Interviewer: The target is a RelE/ParE family toxin from a type II toxin-antitoxin system of an Acidobacteriota bacterium: MSYSLVYLPGAVRDLRKLPEDVAERARRGLERLARDPELGNRLAELLAGFWSYRVGDYRIMYQLRRRELLVLVVMIGHRRAIYERARGPRVSQANLSGSHARPSSPGGAM

The starting binder is a nanobody, numbered sequentially along its chain: QVQLVESGGGLVQAGGSLRLSCAASGSISNFLAMGWYRQAPGKQRELVAAITIVGSIKYADSVKGRFTLSRDNAKNTVYLQMNSLKPEDTAVYYCNVGSEDQYWGQGTQVTVSS

Predicted complex (target, then binder):
């Protein structure tokens, strides 16, 4: 059974801004999501109700509407900034044991 | 890359009102969700209100009917109108925004006295 892909205008713009090799991989990922939308990961807390699917260093953010058989694509973006923020307070190289743990609070989730 | 500027906290008597604002700056063109959390001393942080890119709004049960969340999409700013404030609303209020990344404000103190 296949889901229909529907895009927010911002997601269409996001897709068009991707480097061509990434855009092609993203399109293939979207085709996989249309066939199996639970391939992504559920998001929690502030972002509850959304899903994220990884394409290299990028993520496809979407909402799954099962009753309508829709995958609503809301955003496509690069994940690099997440790692820098997730280190917590910026201390030089001395900060850590290398854990990328956000504060364990659910409020730190995407 | 993204900085959050929170304002509007302070001291108010029970029954009063405050309006919090949170403006996001930087290079983010879209937010997946924006909202407010609060944390009272000795308690866990809790979501107060959130608005998503698809327009859905969620409130904690304890604030429904008293707090109103709104968003100015052009300015990437969220507002929390807090009416009929109670001493139980005393907490540090944190702006939280999410997209491909999550960003937290430094927090603003809200104190409601009897």
């Amino acid at each position: 059974m296949s889901y229909s892909l529907v895009y927010l205008p911002g997601a269409v713009r996001d897709l068009r801004k991707l480097p061509e090799d990434v855009a092609e991989r993203a399109r293939r990922g979207l085709e996989r999501l249309a066939r199996d939308p639970e391939l992504g990961n559920r998001l929690a807390e502030l972002l509850a109700g959304f899903w994220s699917y990884r394409v290299g260093d990028y993520r496809i953010m979407y909402q799954l509407r099962r009753r309508e058989l829709l995958v609503l694509v809301v955003m496509i973006g690069h994940r690099r900034a997440i790692y820098e923020r997730a280190r917590g307070p910026r201390v030089s190289q001395a900060n850590l044991s290398g854990s990328h743990a956000r504060p364990s609070s659910p409020g730190g989730a995407m | 890359q993204v900085q959050l500027v929170e304002s509007g906290g302070g001291l108010v008597q029970a029954g009063g009102s405050l309006r919090l604002s949170c403006a996001a700056s930087g290079s983010i063109s879209n937010f997946l969700a924006m909202g407010w959390y609060r944390q009272a001393p000795g308690k866990q942080r809790e979501l107060v209100a959130a608005i998503t890119i698809v327009g859905s709004i969620k409130y904690a049960d304890s604030v429904k009917g008293r707090f109103t969340l709104s968003r100015d999409n052009a300015k990437n700013t969220v507002y929390l109108q807090m009416n009929s404030l109670k001493p139980e609303d005393t907490a540090v209020y944190y702006c939280n925004v999410g997209s491909e990344d999550q960003y937290w404000g430094q927090g603003t103190q809200v104190t409601v006295s009897s």

Where does it sit?

Designer: Across the target's loop residues E45, L46, L47 and F50 and strand residues V74, M75 and G77. Binder A33, Y37 and N96 gather around target L46, and Y37 hydrogen-bonds to target E45 and the L46 backbone. All structures and effects here come from computational predictions of the interface, not from measurements.

Interviewer: The first round is I53V, in CDR2. What happens?

Designer: I53 rests against target L8, F50 and V74. With valine, the design is predicted to bind more weakly. The pose shifts and the L8 contact goes, suggesting that the missing carbon supplies useful reach.

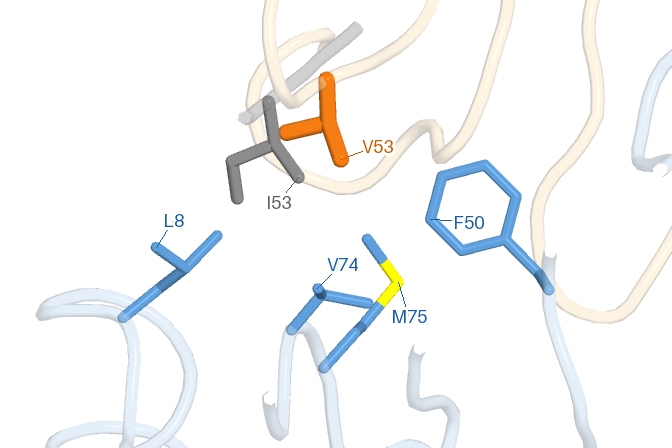
I53V beside target L8, F50 and V74, with the old side chain gray, the new one orange and target residues blue. Only one of the repeated predictions is pictured each time, with dashes for its possible hydrogen bonds; only those that persist from model to model count as bonds in the text.

Interviewer: What about A50V, E100H and Y103W together?

Designer: A50 in CDR2 grazes target L46. In CDR3, E100 touches target G77, while Y103 has no steady partner. The variant is far less likely to bind, by the model. No reliable pose emerges, so contacts cannot explain why.

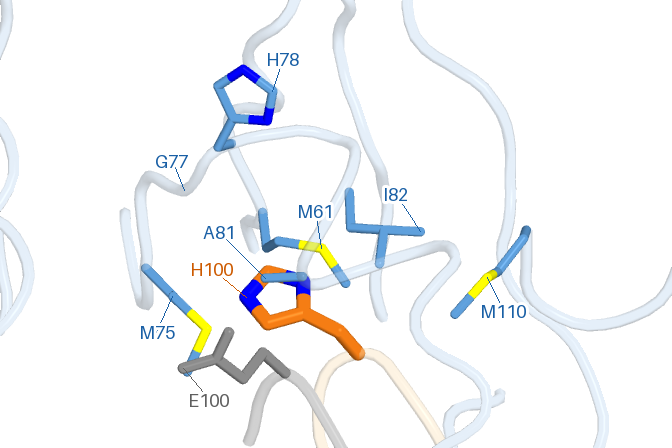
E100H with target M61, M75, G77 and H78.

Interviewer: And L32F, in CDR1?

Designer: L32 nestles among target L47, F50 and V74. The modelled interface deteriorates sharply, and the binder cannot be placed with confidence. A rigid aromatic ring may be too bulky for this hydrophobic spot.

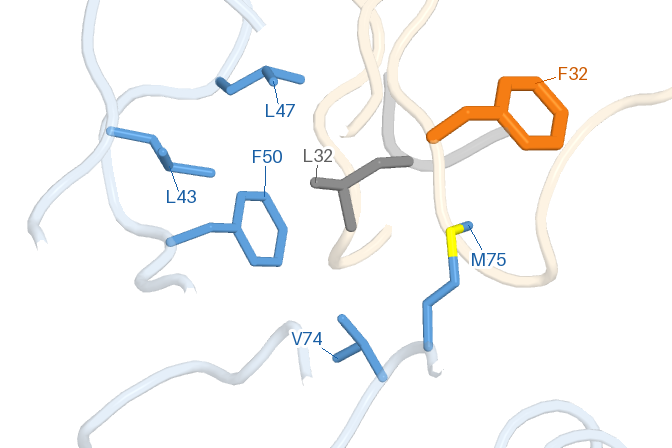
L32F laid onto the earlier pose, with target L47, F50 and V74.

Interviewer: What does S99N do in CDR3?

Designer: S99 lies against target M75. Asparagine is expected to enhance affinity, and it is carried forward. It keeps that contact while the pose shifts, bringing binder N30 onto M75 and letting binder E100 hydrogen-bond to target S52. The benefit may therefore come through repositioning.

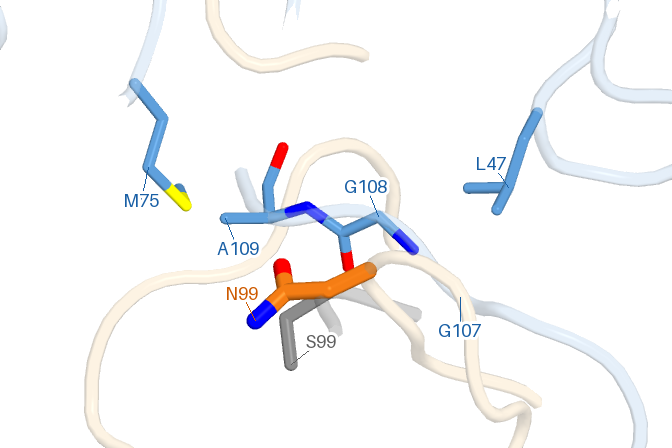
S99N with target L47 and M75, the old binder laid onto the new pose.

Interviewer: Next comes K58R, in CDR2.

Designer: K58 only brushes target E45, L46 and A48. The modelled interaction gets stronger, so the best design so far now has S99N and K58R. Arginine hydrogen-bonds to the backbones of target E45 and L46, probably because its broad guanidinium group can span both. As the pose adjusts, binder Y37 regains its bond to E45, and binder N30 loses its packing against target M75.

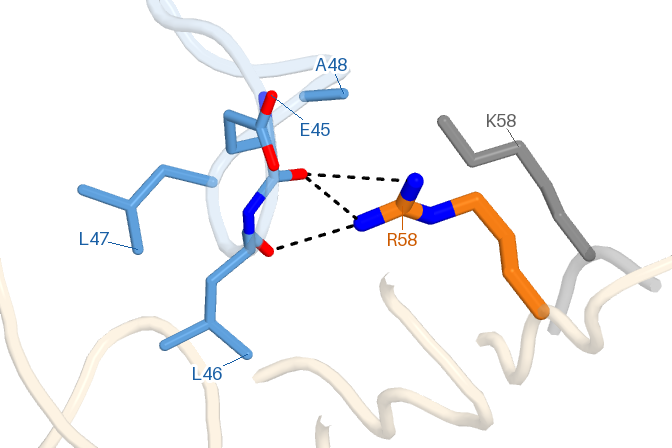
K58R with target E45, L46, L47 and A48.

Interviewer: How do A33D, V54I and E100G fare?

Designer: A33 in CDR1 touches target L46, and V54 in CDR2 touches target Q63. E100 now has a salt bridge to target R59, a hydrogen bond to S52 and contact with M61. Predicted binding is much weaker, with no dependable pose. A charge beside leucine or the loss of the glutamate's contacts could be responsible, but the substitutions are not separated.

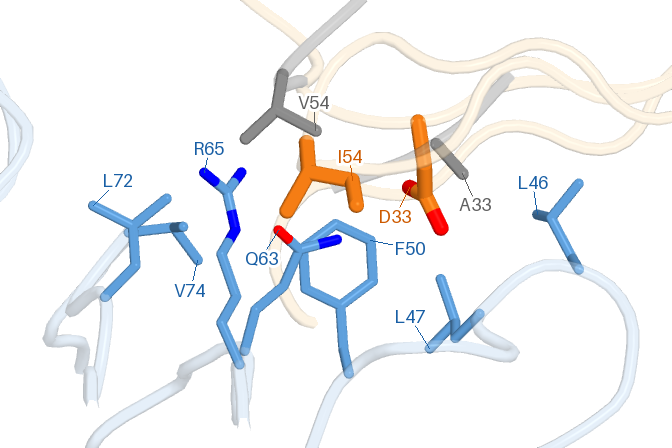
V54I and A33D laid onto the earlier pose, with target L46, F50 and Q63.

Interviewer: And E100Q alone?

Designer: That neutralizes the side chain paired with target R59. Expected affinity is about the same, and the substitution is not kept. Glutamine still touches target R59 and M61, but exchanges the salt bridge and S52 bond for hydrogen bonds to the G77 and H78 backbones. The trade appears roughly even.

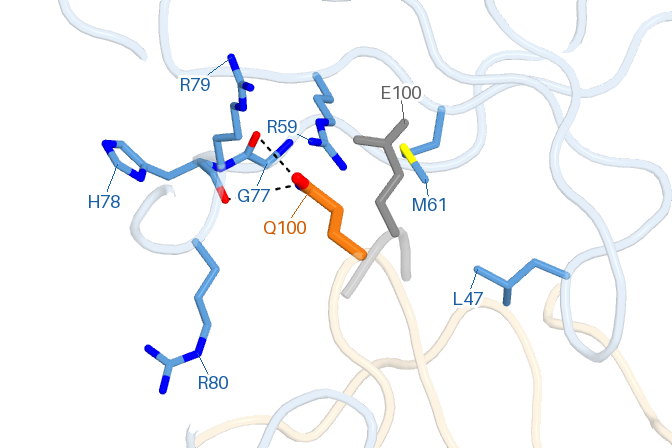
E100Q with target R59, M61, G77 and H78.

Interviewer: What about T52S, D101E and Y103Q?

Designer: T52 in CDR2 leans on target F50. In CDR3, D101 forms a salt bridge with target R80, to which Y103 hydrogen-bonds. This combination is less likely to bind, by the model. Serine keeps the F50 contact, but E101 has no stable partner and Q103 only skims target I82. Releasing R80 may be the cost, even though the shifted pose brings binder L47 onto target L46.

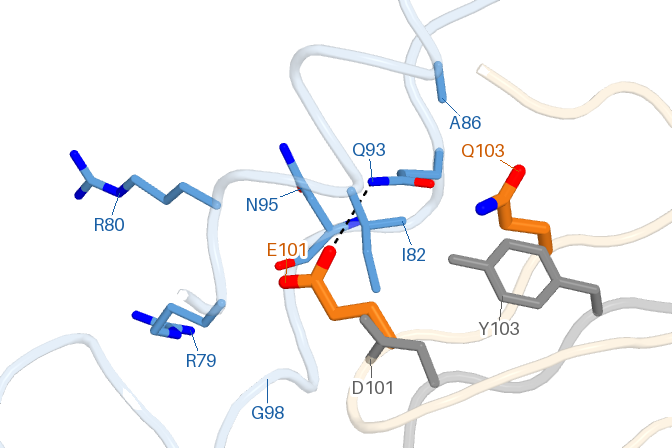
D101E and Y103Q with target R79, R80 and I82.

Interviewer: What happens with I53L?

Designer: In the best design so far, I53 contacts target F50 and V74. Leucine is expected to reduce affinity. It retains only V74, and although binder V54 moves onto both residues, binder L32 loses target M75. Since valine also falls short, isoleucine's combination of length and branching seems to matter.

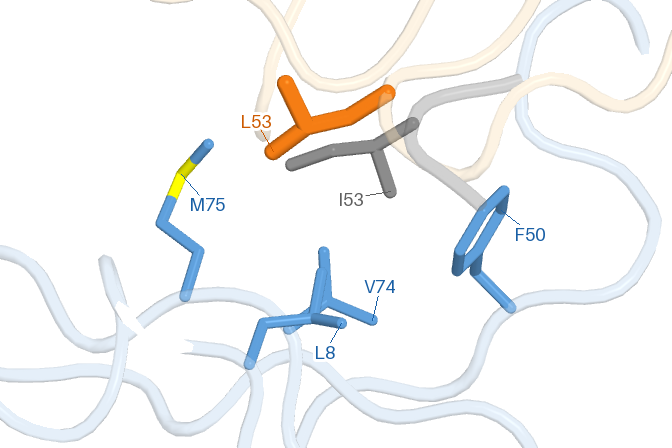
I53L with target L8, F50, V74 and M75.

Interviewer: And N99F?

Designer: N99 sits against target M75. The modelled interaction gets much weaker. Phenylalanine reaches target M61, M75 and G77, but the pose moves and binder E100 loses its bond to target S52. The ring plausibly gains its contacts by displacing the loop.

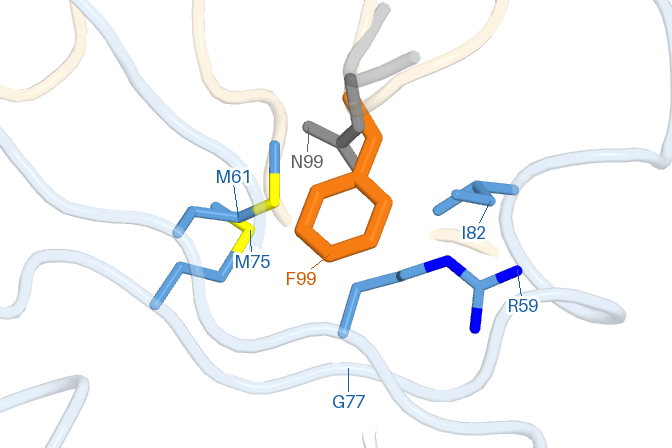
N99F with target M61, M75 and G77, the old binder laid onto the new pose.

Interviewer: What does Y103N do?

Designer: Y103 hydrogen-bonds to target R80. With asparagine, the modelled interface deteriorates. The new residue merely grazes target Y83, and binder I53 loses target V74 as the pose shifts. The shorter side chain probably cannot reach R80.

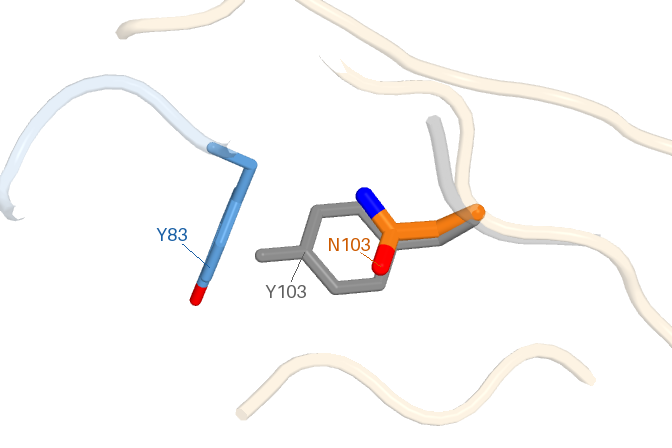
Y103N with target Y83, the old binder laid onto the new pose.

Interviewer: The next round combines L32V, E100Q and Q102N.

Designer: L32 now touches target L47, F50, M61 and M75. E100 engages target S52, R59 and M61, while Q102 in CDR3 brushes target L46 and L47. The variant is predicted to bind more tightly and becomes the best design so far.

In a shifted pose, V32 keeps leucine's partners and adds target V74. Q100 lies along target R59, G77, H78 and R79, bonding to the H78 backbone, and N102 just grazes target P106. Because E100Q alone made little difference, a snugger fit of valine is a plausible reason, though it is not isolated.

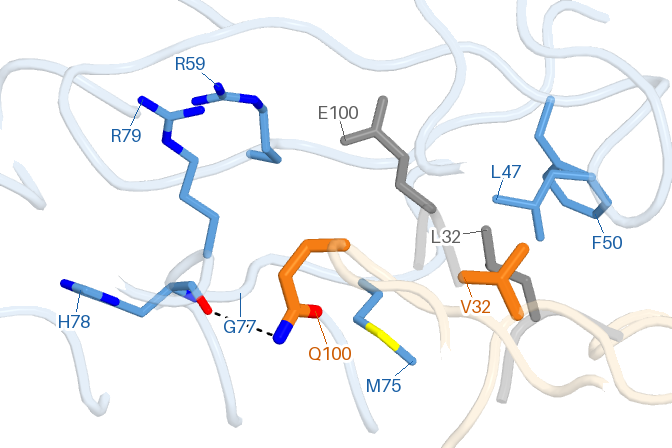
E100Q and L32V with target L47, F50, R59 and H78.

Interviewer: What about V54L?

Designer: V54 now makes only glancing contact with target F50, Q63, R65, L72 and V74. Predicted binding is essentially unchanged, so valine stays. Leucine settles against target L8, F50, Q63 and L72 as the pose moves. The contacts don't explain why this brings no gain.

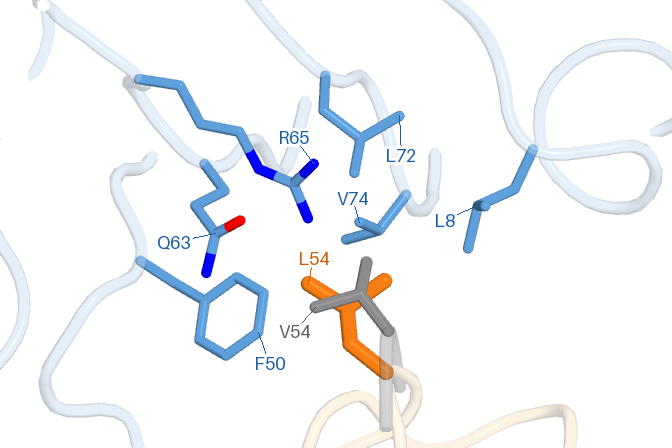
V54L with target L8, F50, Q63 and L72.

Interviewer: And N30M, V54Q and D101W?

Designer: N30 in CDR1 skims target M75, V54 has those same light contacts, and D101 rests on target R80 and bonds to its backbone. Together the substitutions are expected to reduce affinity greatly. The pose changes, with M30 against target M75, Q54 hydrogen-bonded to target Q63, and W101 on target A81 and L96. Losing R80 is again a suspect, but any of the three could contribute.

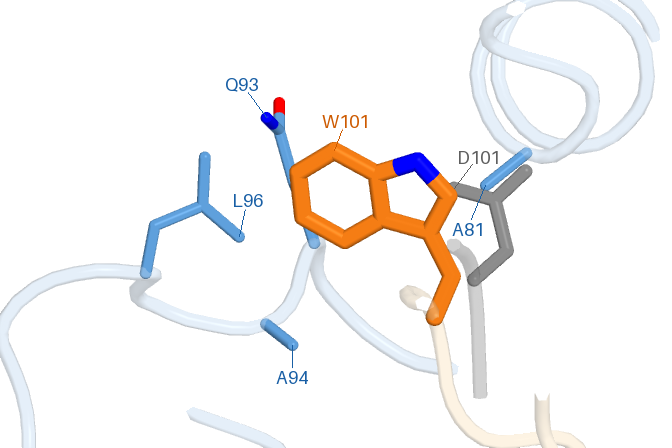
D101W with target A81 and L96, the old binder laid onto the new pose.

Interviewer: How does N96Y fare, in CDR3?

Designer: N96 is part of the cluster around target L46. By the model, tyrosine makes binding far less likely. It still touches L46, but the binder shifts and its Q100 loses target G77 and H78. New contacts form, including binder A50 with target L46 and Q100 with target S52, yet they apparently fail to offset the displacement.

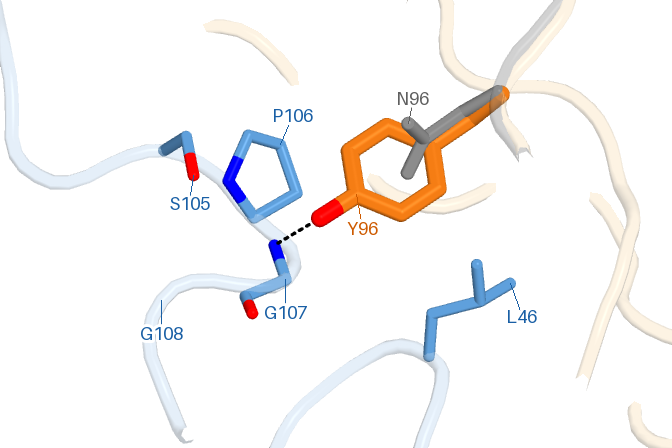
N96Y with target L46 and P106, the old binder laid onto the new pose.

Interviewer: What about V32L, R58K and N102Q?

Designer: All three restore starting residues. V32 contacts target L47, F50, M61, V74 and M75, R58 bonds to the target's E45 and L46 backbones, and N102 brushes target P106. The modelled interface deteriorates greatly. In the altered pose, leucine misses F50, lysine bonds only to E45, and Q102 grazes target H100. This fits the earlier readings of positions 32 and 58 without separating them.

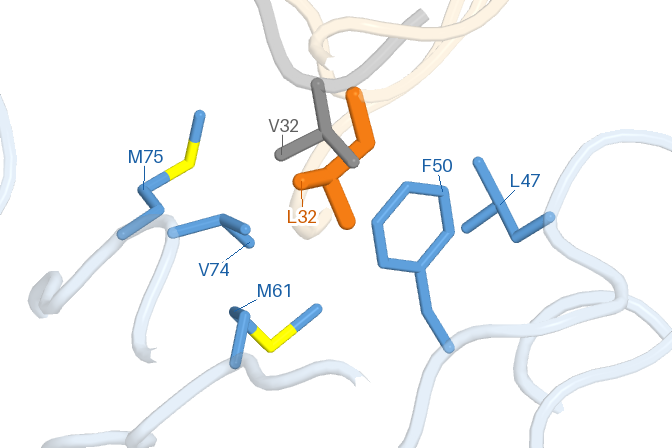
V32L with target L47, F50, M61, V74 and M75.

Interviewer: Which design is best overall?

Designer: The one carrying L32V, K58R, S99N, E100Q and Q102N: QVQLVESGGGLVQAGGSLRLSCAASGSISNFVAMGWYRQAPGKQRELVAAITIVGSIRYADSVKGRFTLSRDNAKNTVYLQMNSLKPEDTAVYYCNVGNQDNYWGQGTQVTVSS

It is predicted to bind far more tightly than the start, with a confidently modelled interface.

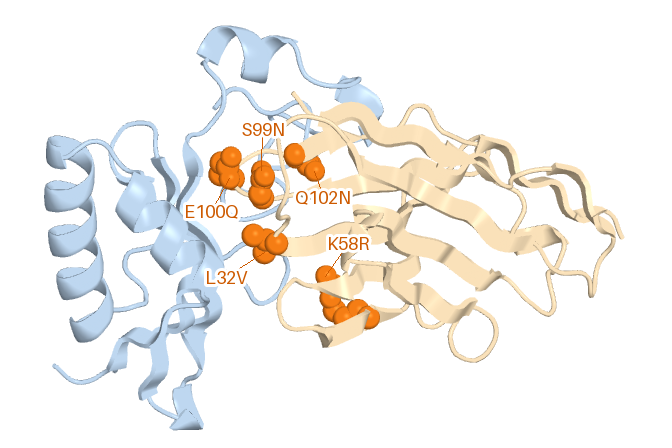
The final complex, with the target pale blue, the binder pale orange and side chains that differ from the start as orange spheres.

Interviewer: So what does this target want from a binder?

Designer: The predictions favor aliphatic side chains fitted to the hydrophobic patch around target F50 and V74: valine at binder position 32 and isoleucine at 53. Around target L46, they favor compact A33 and N96, with Y37 and R58 hydrogen-bonding to that loop's backbone.

In CDR3, they favor asparagine at 99 against target M75, glutamine or glutamate at 100 near target R59, aspartate at 101 beside target R80, and keeping tyrosine at 103. They argue against aromatic rings at 32, 96 and 99, against reshaping position 53 and, less certainly, against a charge at 33 or releasing target R80.